# Shaping a nanobody for the S4 domain of a pseudouridine synthase

The target is the S4 RNA-binding domain of ribosomal small subunit pseudouridine synthase A from Vibrio cholerae serotype O1.

Target sequence: MRLDKFLCDALGTTRKEATQLLKSGEVTVDDVVQKSGAFKLKETSCVEWQGREITLHGPRYIMMHKP

Starting nanobody, numbered sequentially along its chain: DVQLQESGGGSVQAGGSLTLSCTASGLDADRAYDGWYRQAPGKERELIATINPKGYTDYKDSVQGRFIITRDNTGDNTKSTVTLQMNRLKPEDTAVYYCNTFDFSIMTNTWGQGTRVTVSS

Structure prediction before any mutation:
């Protein structure tokens, strides 16, 4: 899944808002700042914004991946 | 500027209920990502409930089924009231509760000053 689509679905942003959020450098994937909306997420990817993990409604992404 | 005013905190015995309210102004309420956080003494602030611009809610497992977040946007969407209904309160719910709003139209994050909730056993 594209990172920008993930933000639209999870945060309820527009595509333009997701792009602006990514350009600001406030979003990390696995503790690495990602500025590209085209970045492809894996099922195990941990997306954080403002010190909090962002998850989707529906398919489970994060709950049982921690030890 | 976005301004938040929290109310509804206080003391209650275990099993009781409280309603927290957060009135926001100076924002585009249709583009807001709203949440309630809490911070117990000696612990990190934790996110407990959110409501996104589309109205989808999410809850931390420890409050799921007991806490209900709602939002009422009024006027021409320049004001909103975000409410946290807290039921069947437990002593471990004792914390300072903060409302938070992020307005995606201006990319601005705003925090309330916090309201204290004390639950006695």
């Amino acid at each position: 899944m594209r990172l920008d689509k993930f933000l639209c679905d999870a945060l309820g942003t527009t595509r333009k808002e997701a792009t602006q959020l990514l350009k600001s450098g406030e979003v990390t994937v696995d503790d690495v700042v990602q500025k590209s909306g085209a970045f492809k997420l894996k099922e195990t990817s941990c997306v954080e914004w403002q010190g909090r993990e962002i998850t989707l409604h529906g398919p489970r992404y994060i709950m049982m991946h921690k030890p | 500027d976005v301004q938040l005013q929290e109310s509804g905190g206080g003391s209650v015995q275990a099993g009781g209920s409280l309603t927290l309210s957060c009135t926001a102004s100076g924002l585009d309420a249709d583009r807001a990502y709203d949440g309630w956080y809490r911070q117990a003494p000696g612990k990190e602030r934790e996110l407990i409930a959110t409501i996104n611009p589309k109205g989808y809610t999410d809850y931390k497992d420890s409050v799921q089924g007991r806490f209900i977040i709602t939002r009422d946007n009024t006027g021409d969407n320049t004001k909103s009231t975000v409410t946290l209904q807290m039921n069947r309160l437990k002593p471990e719910d004792t914390a300072v509760y903060y409302c938070n709003t992020f307005d995606f139209s201006i990319m601005t994050n705003t925090w309330g000053q916090g309201t204290r909730v004390t639950v006695s056993s």

The structures and binding effects here are computed estimates, presumably reasonable but not measured.

## Trial 1

What the nanobody swaps Tyr56→Asp, Thr57→Leu, Tyr59→Phe and Thr108→Ser produce is tighter predicted binding. In CDR2, Tyr56 rests against the target's His57, whereas Asp56 only grazes target Asp9. The hold on His57 passes to Leu57, whose backbone forms a hydrogen bond where threonine made only light contact. Nanobody Asn52 also gains a hydrogen bond to the backbone of target Ala10.

Positions 59 and 108 make no lasting contact before or after. The new hydrogen bonds may explain the gain, though no single swap can be credited. This variant becomes the parent, the design on which further swaps are made.

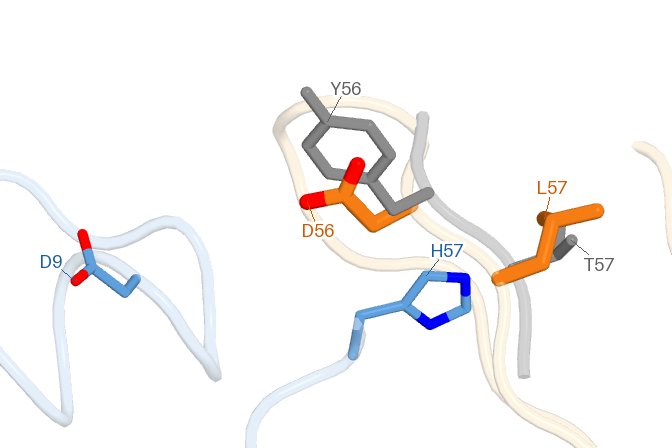
Tyr56→Asp and Thr57→Leu near target Asp9 and His57, with old side chains in gray, new ones in orange and target residues in blue. These views use one predicted model apiece and draw its polar contacts as dashes; the text goes by what most predictions agree on, which may be fewer bonds.

## Trial 2

The Arg31→Lys variant is predicted to bind less strongly than the parent. In CDR1, Arg31 forms both a salt bridge with target Glu17 and a hydrogen bond to the backbone of target Gly12. Lysine keeps the bridge but loses the hydrogen bond, and nanobody Lys54 loses its bond to the backbone of target Cys8. Charge alone seems insufficient: arginine's broad guanidinium group can probably span partners that lysine's amine cannot. Arg31 stays.

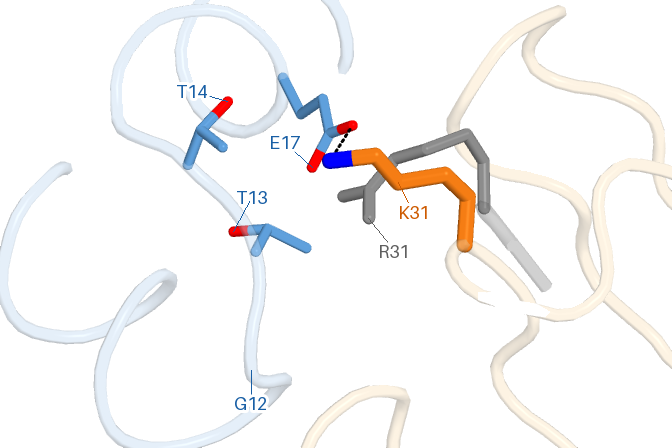
Arg31→Lys with target Gly12, Thr13, Thr14 and Glu17.

## Trial 3

Relative to the parent, Leu57→Trp, Phe104→Trp, Ser105→Thr and Asn109→Ile make the modelled interaction far weaker. In the parent's CDR3, Phe104 lies against target Leu11, Thr13, Glu17 and Trp49, Ser105 brushes Glu17, and Asn109 hydrogen-bonds to target Gln50. The variant cannot be placed reliably, so its contacts are unknown. Tryptophan may crowd the space around position 104, and isoleucine lacks asparagine's hydrogen-bonding amide, but neither effect is isolated. All four swaps are dropped.

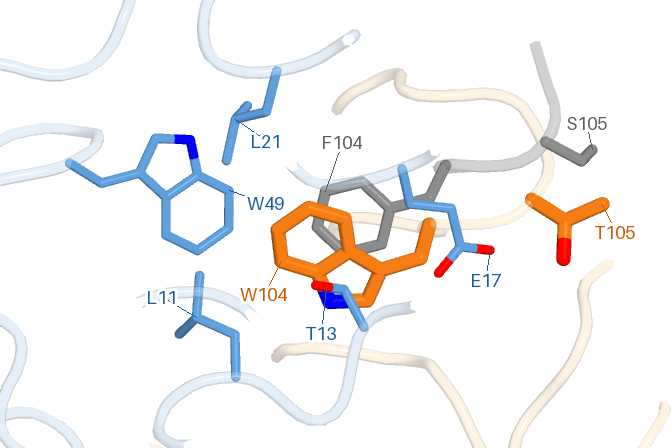
Phe104→Trp and Ser105→Thr with target Leu11, Thr13, Glu17, Leu21 and Trp49.

## Trial 4

Together, Arg31→Asn, Tyr33→Gln, Leu57→Ile and Asp58→Thr greatly weaken predicted affinity. The short, neutral Asn31 hydrogen-bonds to target Glu17, but the salt bridge and the bond to Gly12 are gone. Gln33 only skims target Leu11, Trp49 and Arg52, against which the tyrosine ring lay. Positions 57 and 58 both lose touch with target His57. The damage is probably spread across CDR1 and CDR2, and the parent is retained.

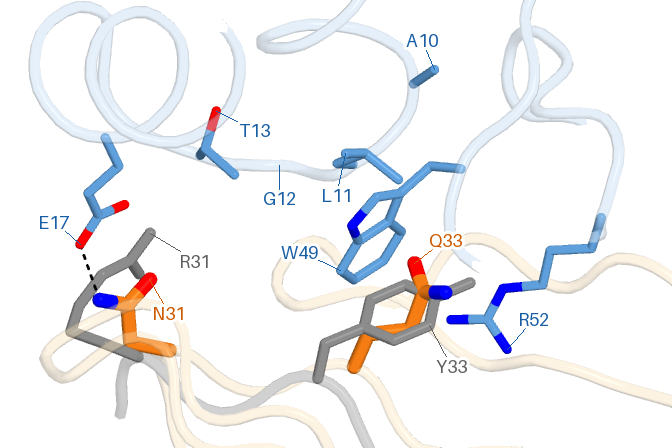
Tyr33→Gln and Arg31→Asn with target Leu11, Gly12, Glu17, Trp49 and Arg52.

## Trial 5

Tyr33→Glu yields tighter predicted binding. This CDR1 position gives up ring contacts with target Leu11, Trp49 and Arg52 for a salt bridge with Arg52. Meanwhile, nanobody Lys54 moves its hydrogen bond from the backbone of target Cys8 to that of Asp9.

Pairing with the arginine's positive charge appears to be worth more than covering this patch with an aromatic ring. Glutamine in trial 4, similar in shape but neutral, offered no such pairing. The Glu33 variant becomes the parent.

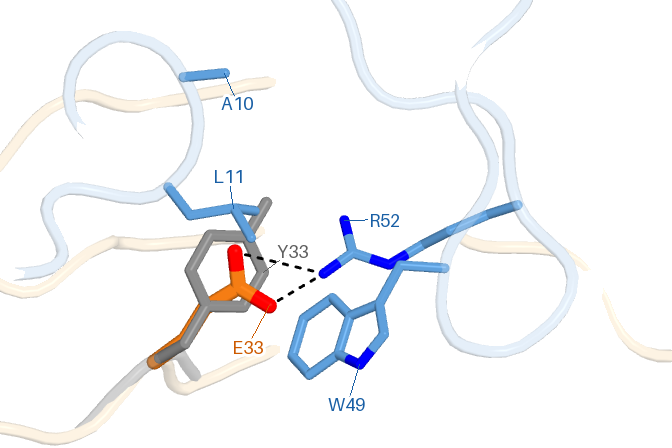
Tyr33→Glu with target Ala10, Leu11, Trp49 and Arg52.

## Trial 6

With Asp34→Asn and Met107→Leu, the nanobody is expected to bind more strongly than the parent. In CDR3, Met107 lies along target Glu17, Gln20 and Leu21, while leucine keeps only the contacts with Gln20 and Leu21. Being branched and less flexible, it may settle on this helix at lower cost.

Position 34 has no persistent target contact in either form, although removing its charge could matter indirectly. The contacts do not show which swap helps, and both pass into the new parent.

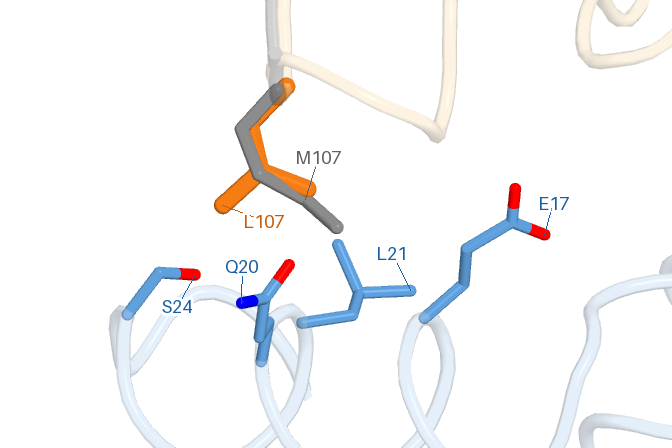
Met107→Leu with target Glu17, Gln20, Leu21 and Ser24.

## Trial 7

Relative to the parent, Phe104→Met makes the predicted interaction far weaker. Methionine still reaches target Thr13, Glu17 and Trp49, but loses Leu11. Both side chains are hydrophobic, so shape is the likely difference: a flat, rigid ring can fill the space between Leu11 and Trp49 better than a thin, flexible chain. Phe104 stays.

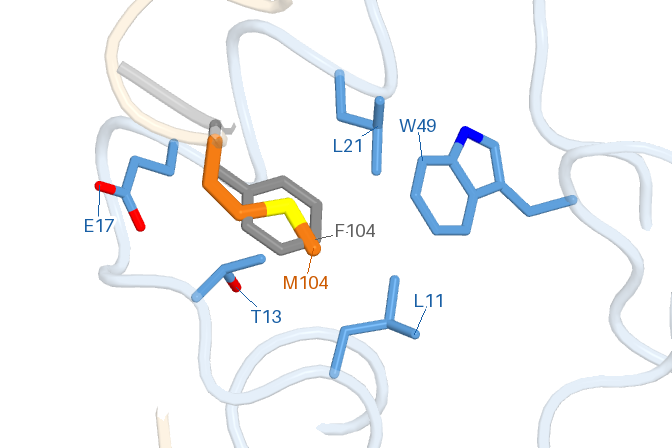
Phe104→Met with target Leu11, Thr13, Glu17, Leu21 and Trp49.

## Trial 8

The pair Asn52→Asp and Ser105→Pro sharply lowers predicted affinity. In the parent, nanobody Asn52 touches target Leu11 and hydrogen-bonds to both His57 and the backbone of Ala10, while Ser105 only brushes target Glu17 and Gln20.

No trustworthy arrangement emerges for the variant. Aspartate lacks the amide that can donate a hydrogen bond to a backbone carbonyl, and proline could distort CDR3 beside Phe104. Either might be responsible, and neither is kept.

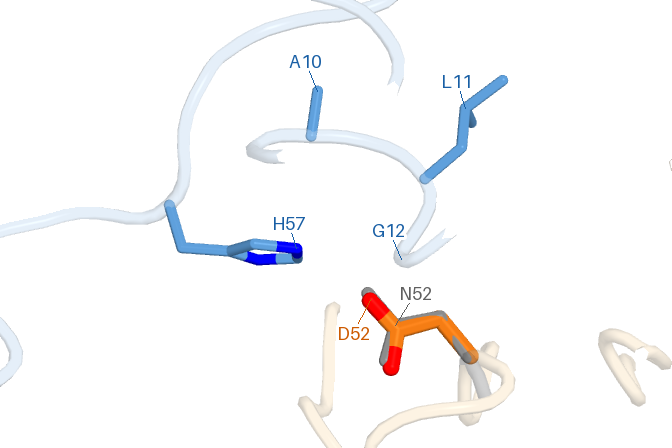
Asn52→Asp, with the variant laid onto the parent's pose, beside target Ala10, Leu11, Gly12 and His57.

## Trial 9

What Lys54→Arg and Leu107→Phe produce is weaker predicted binding. Lys54 rests on target Gly12, and arginine adds contact with Asp9 and hydrogen bonds to the backbones of Cys8 and Asp9. Phe107 reaches target Glu17 as well as Gln20 and Leu21.

However, the nanobody shifts on the target, and its Phe102 loses contact with Leu21. The larger side chains may win local contacts at the expense of the overall fit. The parent stands.

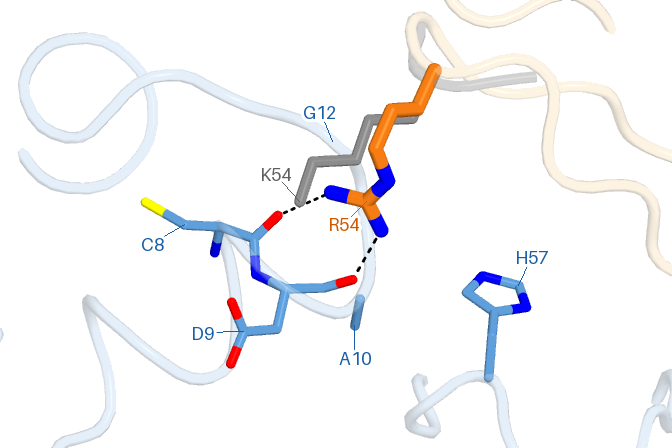
Lys54→Arg with target Cys8, Asp9, Ala10 and Gly12.

## Trial 10

The variant carrying Glu33→Tyr, Pro53→Val, Asp56→Tyr and Ser108→Arg is predicted to bind far less strongly than the parent. Tyr33 returns to target Leu11 and Trp49, forfeiting the salt bridge with Arg52. Asp56, which in this parent touches target His57 and pairs with Arg60, gives way to a tyrosine lying against target Tyr61.

Pro53 sits on target Gly12, and valine adds contact and a backbone hydrogen bond with Leu11, but nanobody Arg31 loses its bond to Gly12. Position 108 remains out of steady contact. The lost charge pairs plausibly outweigh the gains, and the swaps are discarded.

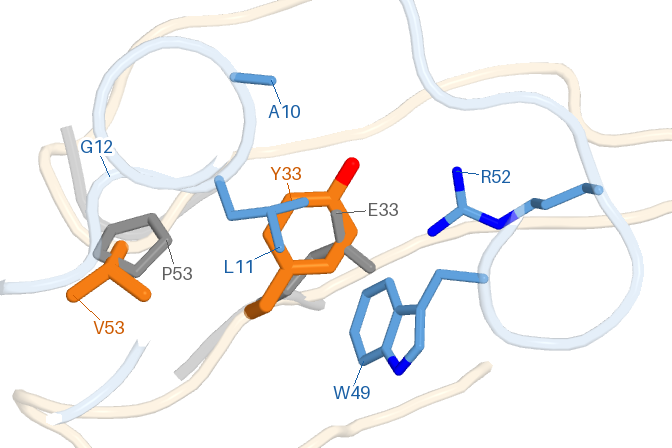
Glu33→Tyr and Pro53→Val with target Leu11, Gly12, Trp49 and Arg52.

## Trial 11

Relative to the parent, Lys54→Tyr and Asn109→Asp make the computed interaction much weaker. Lys54 lies on target Gly12, and Asn109 by now only grazes target Gln50. The variant's position on the target is too uncertain to supply contacts. Both swaps make the nanobody more negative, which may be unfavorable near target Asp9 and Glu17, but this is conjecture. The parent is unchanged.

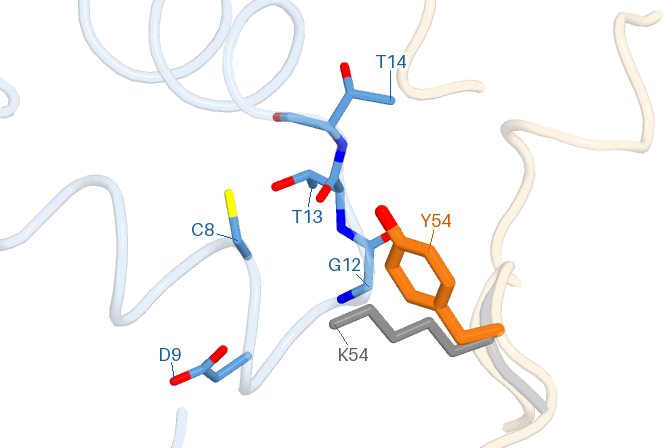
Lys54→Tyr, with the variant laid onto the parent's pose, beside target Cys8, Asp9, Gly12, Thr13 and Thr14.

## Trial 12

In combination, Glu33→Tyr, Pro53→Ser, Asp56→Asn and Phe102→Tyr greatly reduce predicted affinity. Tyr33 regains its ring contacts and hydrogen-bonds to target Arg52, and Ser53 bonds to the backbone of target Gly12. Tyr102 keeps phenylalanine's contacts with target Leu21 and Trp49 while adding a hydrogen bond to Glu26.

Yet the salt bridge to Arg52 is gone, and neutral Asn56 holds neither His57 nor Arg60. As in trial 10, new hydrogen bonds seem a poor exchange for charge pairs. None of the swaps is kept.

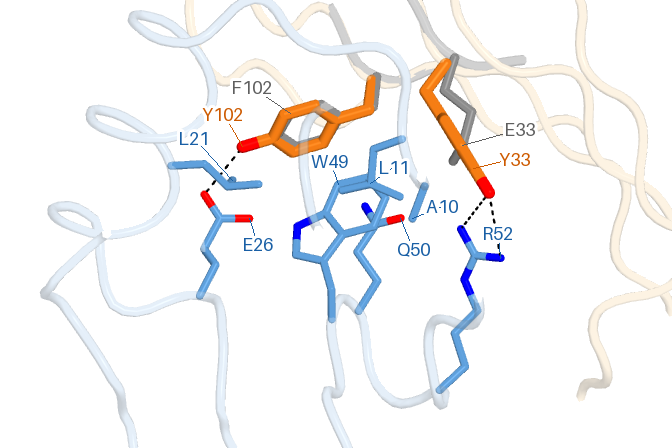
Phe102→Tyr and Glu33→Tyr with target Leu11, Leu21, Glu26, Trp49 and Arg52.

## Trial 13

Asn100→Tyr results in weaker predicted binding. At the base of CDR3, asparagine lightly touches target Gln50, and tyrosine touches target Arg52 just as lightly. Nanobody Phe102 gains contact with Gln50. These small changes do not explain the loss. Asn100 stays.

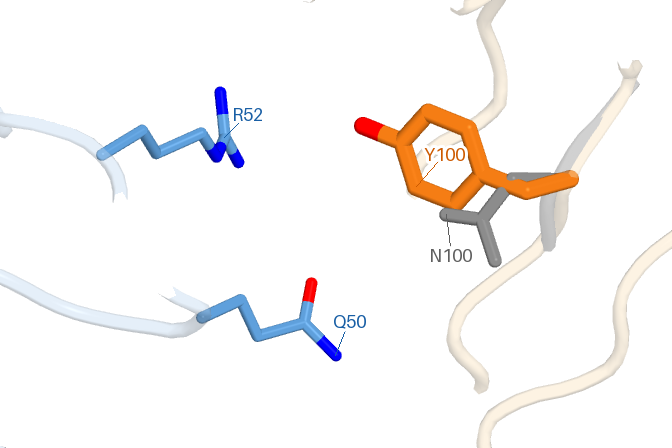
Asn100→Tyr with target Gln50 and Arg52.

## Trial 14

With Arg31→Lys, Glu33→Tyr, Pro53→Ser and Leu107→Met, the nanobody is expected to bind far less strongly than the parent. Lys31 keeps the bridge to target Glu17 but loses Gly12, and Tyr33 trades the Arg52 bridge for Leu11 and Trp49. Ser53 gains a backbone hydrogen bond with target Leu11, Met107 regains Glu17, and the whole nanobody shifts. Lysine at 31 and tyrosine at 33 have each fared worse in single-swap comparisons, so both probably contribute. The parent is retained.

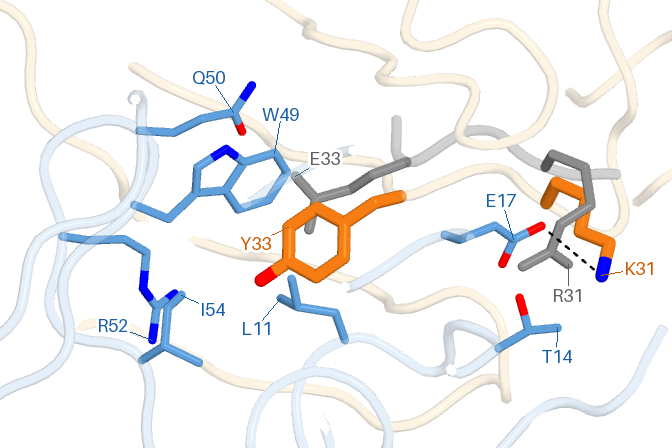
Arg31→Lys and Glu33→Tyr with target Leu11, Thr14, Glu17, Trp49 and Arg52.

## Trial 15

Relative to the parent, Asn52→His makes the predicted interaction weaker. Histidine only skims target Ala10 and Leu11, losing asparagine's hydrogen bonds to Ala10 and His57. Nanobody Asp56 also loses contact with His57. The ring can donate and accept hydrogen bonds, but it presumably lacks the geometry that lets the small amide link these partners. Asn52 stays.

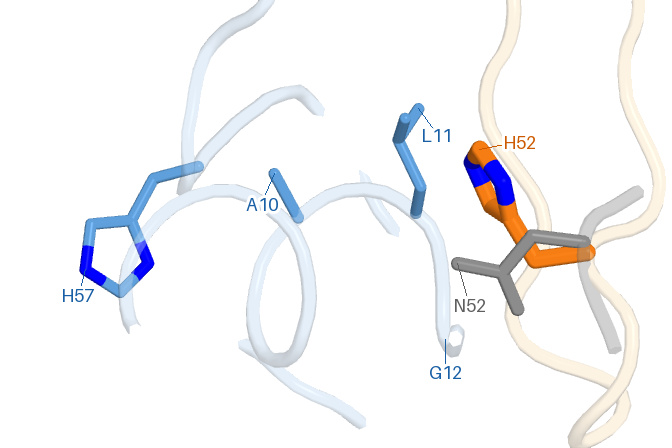
Asn52→His with target Ala10, Leu11, Gly12 and His57.

## Trial 16

Ser105→Arg lowers predicted affinity. Serine brushes target Glu17 and Gln20, while arginine only grazes Glu17 and forms no salt bridge despite its opposite charge. Elsewhere, nanobody Asp58 gains a hydrogen bond to target His57. The contacts give no clear reason for the loss, and Ser105 is kept.

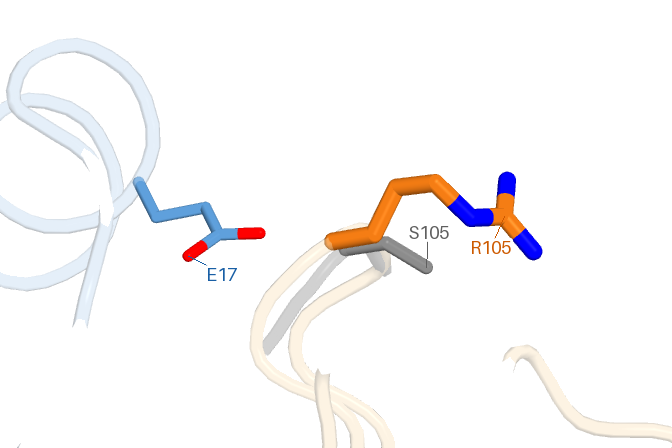
Ser105→Arg with target Glu17.

## The final design

The best design is the parent from trial 6, carrying Tyr33→Glu, Asp34→Asn, Tyr56→Asp, Thr57→Leu, Tyr59→Phe, Met107→Leu and Thr108→Ser. It is predicted to bind far better than the starting nanobody, with a confidently modelled interface.

Final sequence: DVQLQESGGGSVQAGGSLTLSCTASGLDADRAENGWYRQAPGKERELIATINPKGDLDFKDSVQGRFIITRDNTGDNTKSTVTLQMNRLKPEDTAVYYCNTFDFSILSNTWGQGTRVTVSS

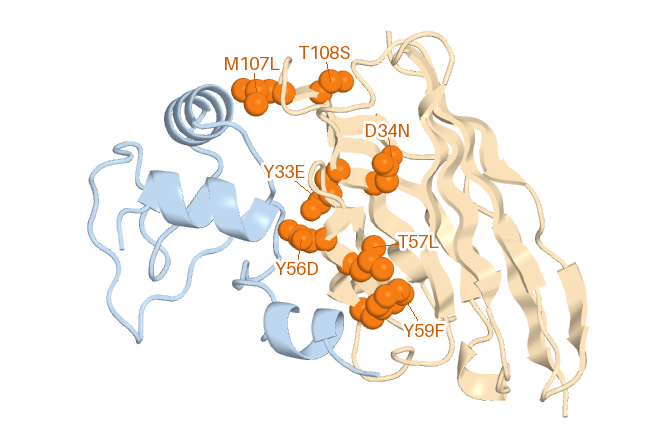
The final complex, with the target in pale blue, the nanobody in pale orange and side chains that differ from the start as orange spheres.

## What this target wants from a binder

The predictions favor matched charges around a hydrophobic center. Nanobody Arg31 pairs with target Glu17 while reaching the Gly12 backbone, Glu33 pairs with target Arg52, and Asp56 with target Arg60, though Asp56 is never tested alone.

At the center, they favor the ring of nanobody Phe104 against target Leu11 and Trp49, with Phe102 and Leu107 covering target Leu21. In CDR2, the small amide of Asn52 links target Ala10 and His57, while Pro53 and Lys54 rest on target Gly12.

They disfavor lysine at nanobody position 31, tyrosine at 33, histidine at 52, methionine at 104, and the bulkier tyrosine at 100 and arginine at 105. Extra contacts are not favored when they come with lost salt bridges or a shift in the nanobody's seating.